Designing an antibody against a Microgenomates nuclease domain

A tryptophan sits in a helical stretch of this target, followed directly by a tyrosine and a histidine, so three ring-bearing side chains run through the binding site in a row. The protein is a Phage-Barnase-EndoU-ColicinE5/D-RelE like nuclease 2 domain-containing protein from the Microgenomates group, and the sequence here may be just one domain of it. The binder is an antibody Fv. All structures and binding effects below are computed, not measured.

Target: MLLAKVISKNKVTIRLTHERWYHISSSHLEIDPDDYKSVMNTVANPDIILKGDQGELLAVRKKAGKKVWIVVPYKELGKVDGFVLTAYLTTDSSWLFKKEIIWNRE

Starting antibody: VH: DVKLVESGGGLVKLGGSLKLSCAASGFTSRYYNESWVRQTPEKRLELVATIFYVENGTYHPDTMKGRFTISRDNAKNTLYLQMSSLKSEDTALYYCARMYIRKPAAAEYWGQGTTLTVSS VL: DVVMTQTPLSLPVSLGDPASISCRSSQSQDPYDDVTYLHWYLQKPGQSPKLLIYKVSNRYSGVPDKFSGSGSGTDFTLKISRVEAEDQGVYFCSQMLNLQITFGGGTKLEIK

Structure prediction before any mutation:
């Protein structure tokens, strides 16, 4: 059950399913349950992409004028398909930016 | 207080059509999924359809797909189930249920049900 | 579809004795996200189902602490520490993998 899709920096189609959005909206109370588009925009237009501990990619975008980051873990299943795993907000950048950088915006 | 009331059930001929309604009142949040769940004469519970709070996404099990359509009218706070091509196995007590996306993330509210009987 | 198998189908219990109901799923949840949408409902005669336990082990508001849920993977259990007459009815488990809700076949609990 597809809710939305975007193209990643690796030119891969990344899907957000209704099931994953249900998980995000029910488990991450800091995420606005009306704003799945902000989550998908983070995958499409991140400030930085980090490597997660389980082989996932972490799309990260800083909210303008705030010390708050949107973090969107996602997977790419080869060159044509991928999916969002979850999303959350964090104010603690120190642990986040210790992770390996895959891509960043200069 | 919160209340769900189903209506529209009755006796229908094989192959016929019927539309069920579920009127909701007293709810203060819009962050819920809504489902039709039926209870067969053998007392088994089966999901019929779900409508999601976001983008009016819907799910129908394959056995229901093409015959049953869930919809809602937010202005009237009413959920609908349009049924067509009715079969004898569709005879059941039909409940509407609500599941807030946060806590408990389960079917917390149920109506009392409306009975559909499909006769040959 | 995920099949939920409940045992026993009928559970006669002496007043004041404990009871245990098993629910087994044909599929397990994705381990990346540890949330398991396994719930328990009680349906008393002539009533609609009522939520007892949500997400495996959390008691719903107003549910006495004699009810407890546990389990992981494919095997889940509802326990009642001391059965009383008002506990009679049919107990259902449910799961929601991929937002696709399925129910167990039910366990009828009766005082013998």
């Amino acid at each position: 059950m597809l809710l939305a899709k975007v193209i990643s920096k690796n030119k891969v189609t990344i899907r957000l399913t209704h099931e994953r959005w249900y998980h995000i909206s029910s488990s991450h109370l800091e995420i606005d349950p009306d704003d799945y588009k902000s989550v998908m925009n983070t995958v499409a237009n991140p400030d930085i992409i980090l490597k997660g501990d389980q082989g996932e990619l972490l799309a990260v975008r800083k909210k303008a004028g705030k010390k708050v980051w949107i973090v969107v873990p996602y997977k790419e299943l080869g060159k044509v398909d991928g999916f969002v795993l979850t999303a959350y907000l964090t104010t603690d950048s120190s642990w986040l930016f210790k992770k390996e950088i895959i891509w960043n915006r200069e | 207080d919160v209340k769900l009331v189903e209506s529209g059930g009755g006796l229908v001929k094989l192959g016929g059509s019927l539309k069920l309604s579920c009127a909701a009142s007293g709810f203060t949040s819009r962050y819920y999924n809504e489902s039709w769940v039926r209870q067969t004469p053998e007392k088994r519970l089966e999901l019929v359809a779900t409508i999601f709070y976001v983008e009016n996404g819907t799910y129908h099990p394959d056995t229901m797909k093409g015959r049953f359509t869930i919809s809602r009218d937010n202005a009237k706070n009413t959920l609908y189930l349009q049924m067509s091509s009715l079969k004898s196995e569709d005879t059941a007590l039909y409940y509407c249920a609500r599941m807030y996306i946060r806590k408990p993330a389960a079917a917390e509210y149920w109506g009392q049900g409306t009975t559909l009987t499909v006769s040959s | 579809d995920v099949v939920m198998t409940q045992t026993p189908l009928s559970l006669p219990v002496s007043l004041g004795d404990p009871a245990s109901i098993s629910c087994r799923s044909s599929q397990s949840q994705d381990p990346y996200d540890d949330v398991t949408y396994l719930h328990w409902y009680l349906q008393k005669p002539g009533q609609s189902p009522k939520l007892l336990i949500y997400k495996v082990s959390n008691r719903y508001s107003g549910v006495p602490d004699k009810f407890s849920g546990s389990g992981s993977g494919t095997d889940f259990t509802l326990k009642i520490s001391r059965v009383e007459a008002e506990d009679q009815g049919v107990y259902f488990c449910s799961q929601m993998l991929n937002l696709q809700i399925t129910f167990g076949g039910g366990t009828k609990l009766e005082i013998k």

Antibody residues carry H: for the heavy chain or L: for the light chain, and target residues have no prefix. Numbering runs sequentially along each chain. Each variant is built on and compared with the reference, meaning the best design so far, which at first is the starting antibody.

1. Introducing H:Y53T sharply lowers predicted affinity. In the reference, this CDR-H2 tyrosine lies against W21 and P33 and hydrogen bonds to W21 and the P33 backbone. Threonine keeps a hydroxyl but probably lacks the reach to do the same jobs. The variant has no reliable docked structure, so its own contacts are unknown.

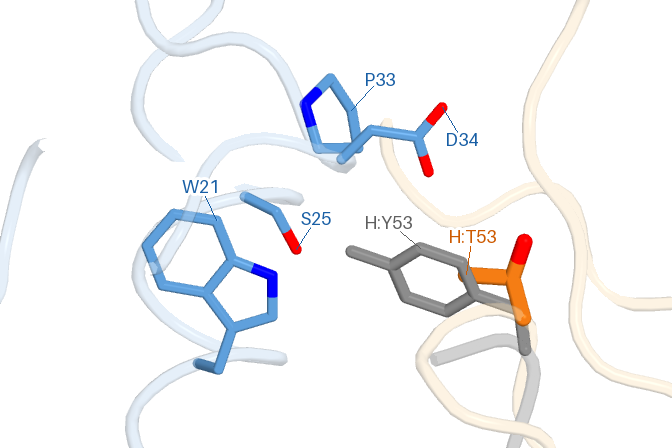
H:Y53T beside target W21, S25, P33 and D34, with the old side chain in gray, the new one in orange and the target in blue. Dashes in these pictures mark polar contacts in a single prediction; the text goes by what most predictions agree on, which may be fewer bonds.

2. Compared with the reference, H:V54S/L:Y32H shows a large predicted loss of affinity. H:V54 rests on a hydrophobic patch of L3, W21 and Y36, while L:Y32 in CDR-L1 contacts Q54, E56, L85 and T86 and hydrogen bonds to E56. Serine is more polar than valine and histidine shorter than tyrosine, but the binding mode is uncertain and either could be responsible.

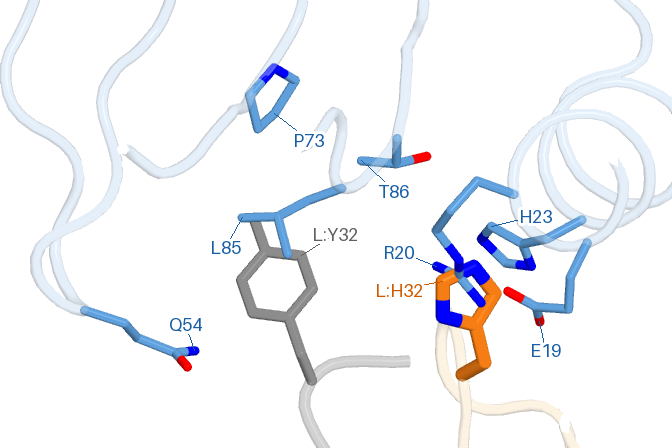
L:Y32H with target H23, Q54, L85 and T86.

3. Should the binder carry H:E55I, its affinity is expected to fall steeply. The CDR-H2 glutamate leans on L3 and Y36 and hydrogen bonds to Y36. Isoleucine might seem to suit those neighbors, yet it cannot make that bond, which may be why no dependable complex emerges.

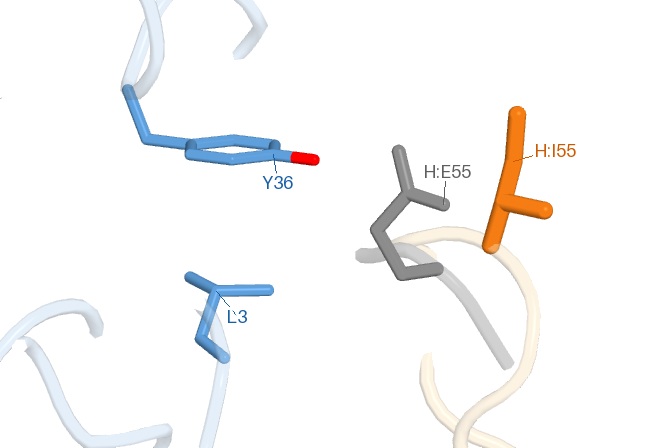
H:E55I next to target L3 and Y36.

4. For L:Y32I, the predicted interface is better than that of the reference. Isoleucine gives up the tyrosine's contacts, including the bond to E56, and sits against H23 instead. H:Y59 also loses its packing on M1. These contacts do not readily explain the gain. The variant becomes the reference.

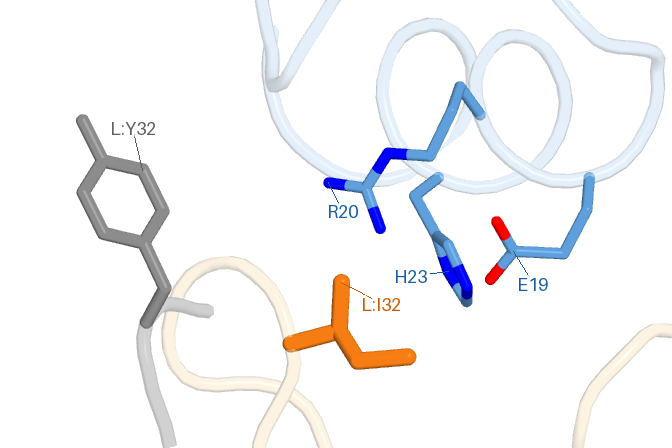
L:Y32I near target E19, R20 and H23.

5. In the L:Y37L variant, modelled recognition of the target is much poorer. The CDR-L1 tyrosine lies against Y22 and, in the current reference, hydrogen bonds to H23 and S26. Leucine touches Y22 and H23 but makes neither bond, and H:V54 slips off W21. New packing by H:N33 and L:D33 does not compensate, suggesting that the hydroxyl matters here.

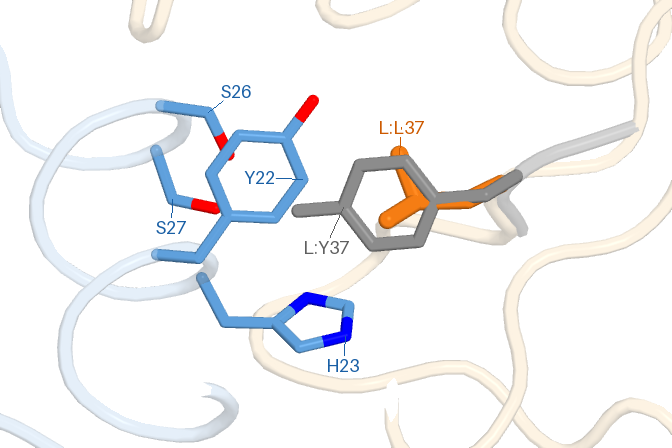
L:Y37L among target Y22, H23, S26 and S27.

6. Introducing H:V54R/H:R102A greatly reduces predicted affinity and leaves the complex poorly defined. One replacement puts a long, charged side chain on the L3, W21 and Y36 patch. The other removes a CDR-H3 arginine that hydrogen bonds to the backbones of S25, L29 and I31 and rests on L29 and P33. Either could be costly.

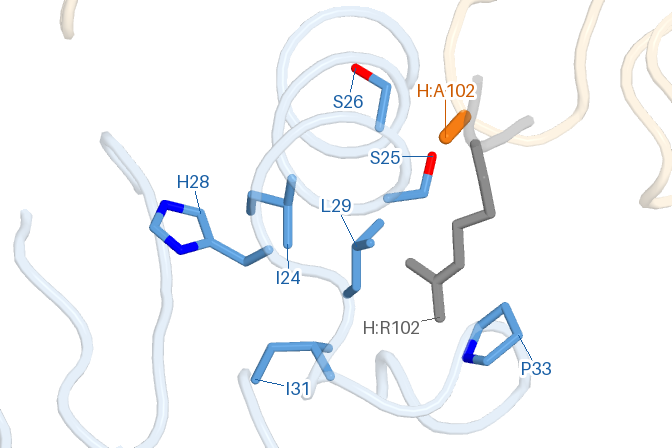
H:R102A with target S25, L29, I31 and P33.

7. Against the reference, H:Y59F/H:I101M shows a predicted gain in affinity. In CDR-H2, phenylalanine settles against M1, which the tyrosine only grazed. In CDR-H3, methionine contacts Y22, whereas isoleucine touched P33. L:K55 gains a hydrogen bond to the S26 backbone, while H:Y53 loses its packing on W21 and L:Y37 its bond to H23. Better nonpolar fit is a plausible cause, though neither replacement can be credited alone. Both are carried into the new reference.

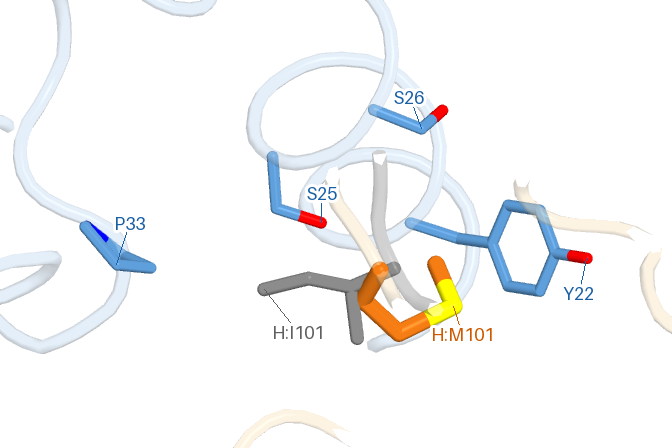
H:I101M near target Y22, S25, S26 and P33.

8. With H:R102G/L:I32Y, affinity is expected to drop a long way. Glycine has no side chain to stand in for the arginine's three backbone partners, and tyrosine replaces an isoleucine that now rests on R20. No trustworthy structure results, and this pair alone cannot separate the two effects.

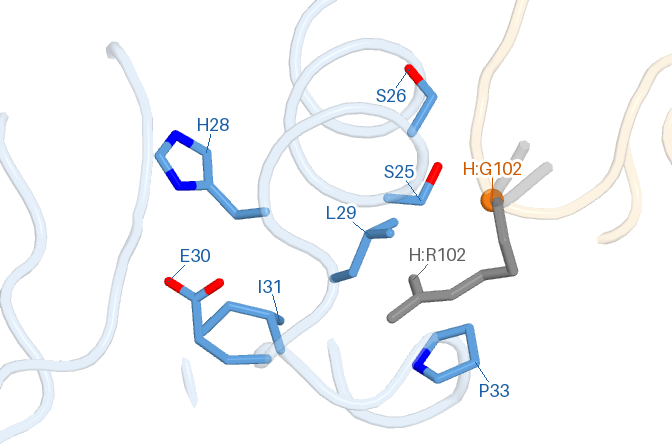
H:R102G with target S25, L29, I31 and P33.

9. The interface with H:R102K is predicted to be worse than the reference. Lysine keeps the positive charge and the bonds to the S25 and I31 backbones, but its third bond goes to H28 instead of L29. It packs against S25 and L29 and lets go of P33, while L:Y37 regains its bond to H23. Arginine's broad, flat tip probably fits this stretch of backbone better than a single amine.

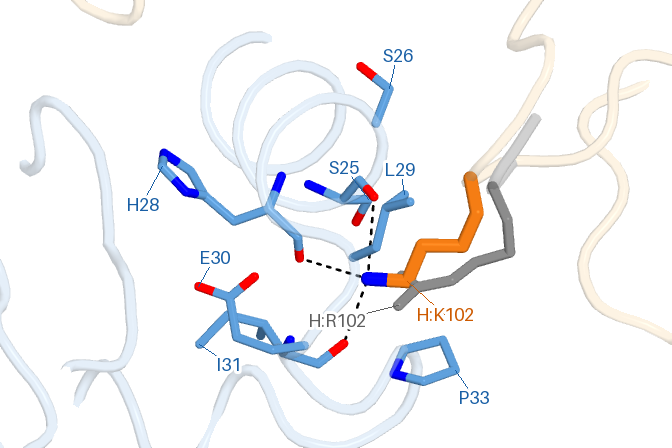
H:R102K beside target S25, H28, L29, I31 and P33.

10. With L:I32Y alone, computed recognition improves. The restored tyrosine leaves the isoleucine's spot on R20, spreads across Q54, E56, P73 and L85, and hydrogen bonds to E56 again. This points to H:R102G as the likely problem in variant 8. It also reverses the preference seen in variant 4, so the best residue here appears to depend on the heavy chain replacements made in between. This variant is the new reference.

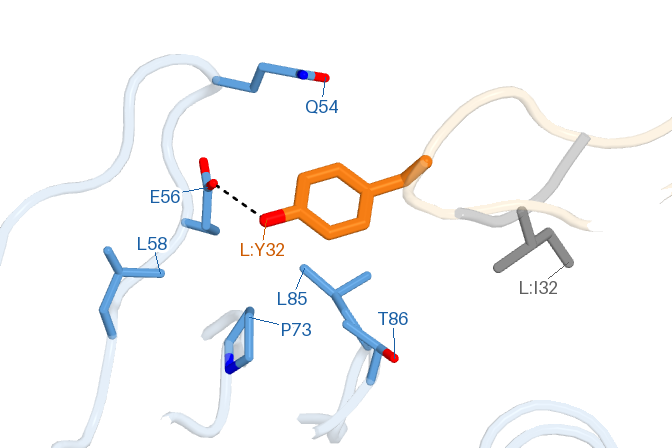
L:I32Y with target Q54, E56, P73 and L85.

11. Introducing H:E55P decreases predicted affinity. Proline still touches Y36 but loses the hydrogen bond to it, along with the L3 contact. Like isoleucine in variant 3, it has no polar tip, which supports a role for the glutamate's bond to Y36.

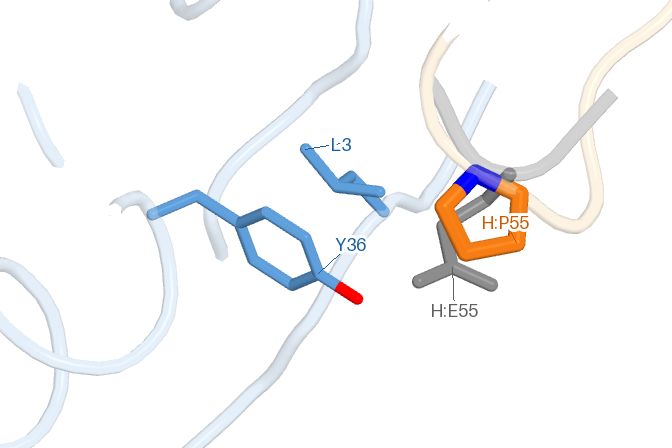
H:E55P next to target L3 and Y36.

12. Relative to the reference, H:G57R/H:T58V shows a heavy loss of predicted affinity, with no convincing placement on the target. Both original CDR-H2 residues merely brush M1, and the glycine also brushes H18, so lost contacts explain little. Arginine may crowd the site, or either replacement may disturb the shape of the loop.

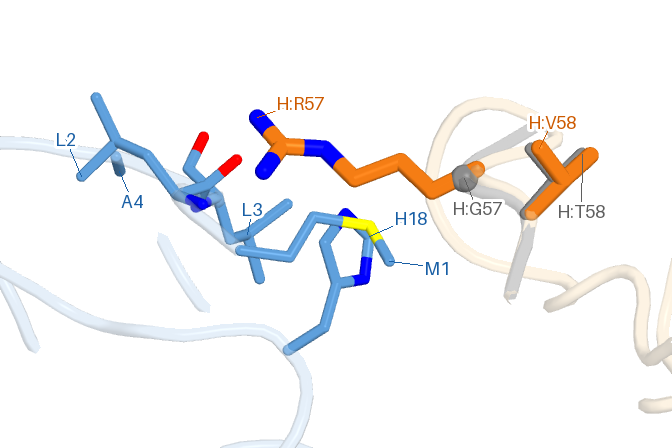
H:G57R/H:T58V near target M1, L3 and H18.

13. If the binder carries H:R30Y/H:R102S, its affinity is expected to fall sharply. Tyrosine cannot keep the salt bridge from CDR-H1 to D34, and serine is probably too short to span the backbone sites that H:R102 holds. The docking is unreliable, and the cost of each replacement is unknown.

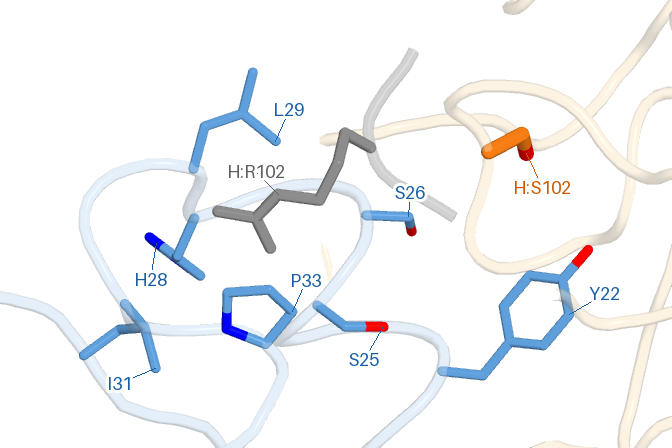
H:R102S with target S25, L29, I31 and P33.

14. For H:F52K, the predicted interface is far worse, and no clear binding mode is found. The CDR-H2 phenylalanine lies against M1 and H18. A flexible, charged lysine is likely a poor substitute for a flat ring against a methionine and a histidine.

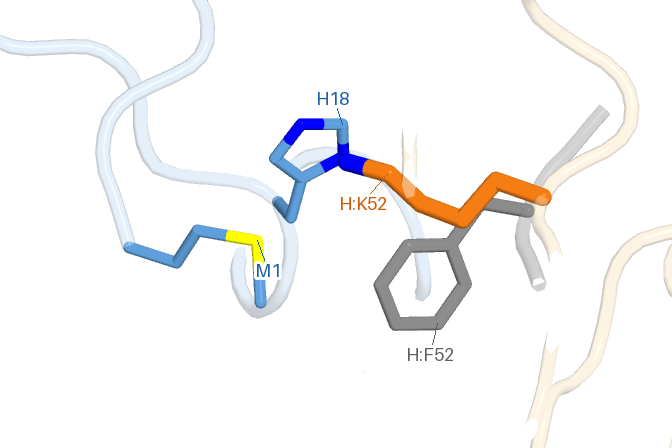
H:F52K beside target M1 and H18.

15. In the H:Y31K variant, predicted recognition is much poorer. The CDR-H1 tyrosine covers P33 and D34 and hydrogen bonds to D34. Lysine forms salt bridges with D32 and D34, but H:R30 loses its own bridge to D34, and H:Y53 loses its bonds to W21 and the P33 backbone. Extra packing by H:M101 and H:A105 does not offset this. The new charge pairs seem to come at the expense of a better network.

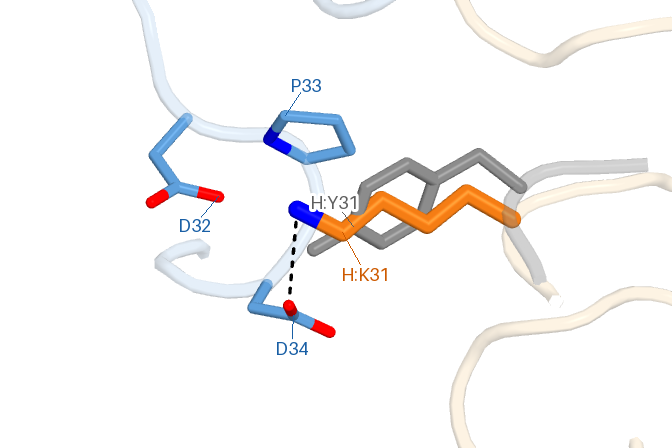
H:Y31K with target D32, P33 and D34.

16. Introducing H:E55Y/L:K55D strongly decreases predicted affinity, leaving no credible complex. Tyrosine brings a bulky ring to the glutamate's place by L3 and Y36. In CDR-L2, aspartate reverses the charge of the lysine that bonds to the S26 backbone and cannot donate that hydrogen bond. The two effects cannot be separated.

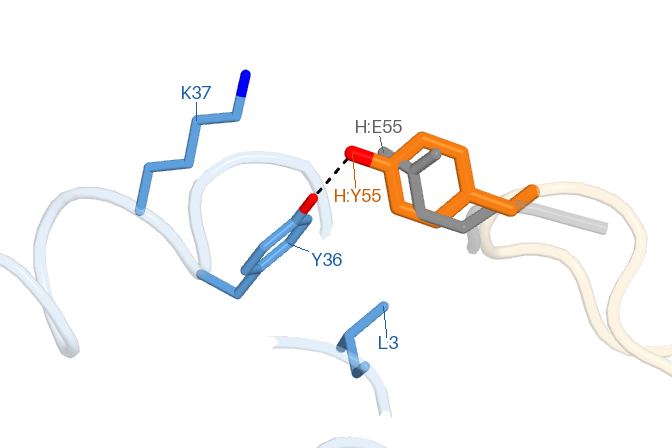
H:E55Y near target L3, Y36 and K37.

The best design overall is variant 10. It differs from the starting antibody only by H:Y59F/H:I101M, since L:Y32 is back in place. It is predicted to bind far better than the start, and its interface is modelled with confidence.

Final antibody: VH: DVKLVESGGGLVKLGGSLKLSCAASGFTSRYYNESWVRQTPEKRLELVATIFYVENGTFHPDTMKGRFTISRDNAKNTLYLQMSSLKSEDTALYYCARMYMRKPAAAEYWGQGTTLTVSS VL: DVVMTQTPLSLPVSLGDPASISCRSSQSQDPYDDVTYLHWYLQKPGQSPKLLIYKVSNRYSGVPDKFSGSGSGTDFTLKISRVEAEDQGVYFCSQMLNLQITFGGGTKLEIK

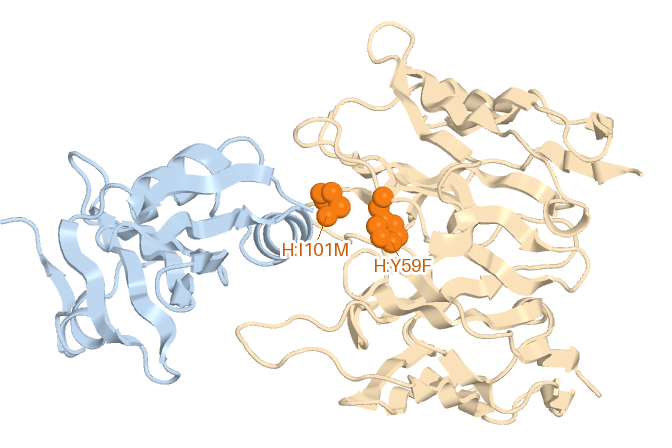
The final complex, with the target in pale blue, the antibody in pale orange and the side chains that differ from the start as orange spheres.

So what does this target want? The predictions favor aromatic residues that both pack and hydrogen bond: H:Y53 at W21 and P33, H:Y31 at P33 and D34, and L:Y37 at Y22 and S26. They also favor phenylalanine at H:52 against M1 and H18, glutamate at H:55 for Y36, and arginine at H:102 for the backbone of S25, L29 and I31.

H:F59 and H:M101 are favored as a pair, with the methionine against Y22, and alongside them tyrosine beats isoleucine at L:32, where it reaches E56. The small hydrophobic H:V54, the D34 salt bridge from H:R30, the S26 bond from L:K55, and H:G57 and H:T58 look worth keeping, though each is only tested together with another replacement.

The predictions argue against trading the hydrogen-bonding tyrosines of H:53 and L:37 for shorter side chains, putting lysine in place of the rings at H:31 or H:52, making H:55 nonpolar, or replacing H:R102, even with another positive charge.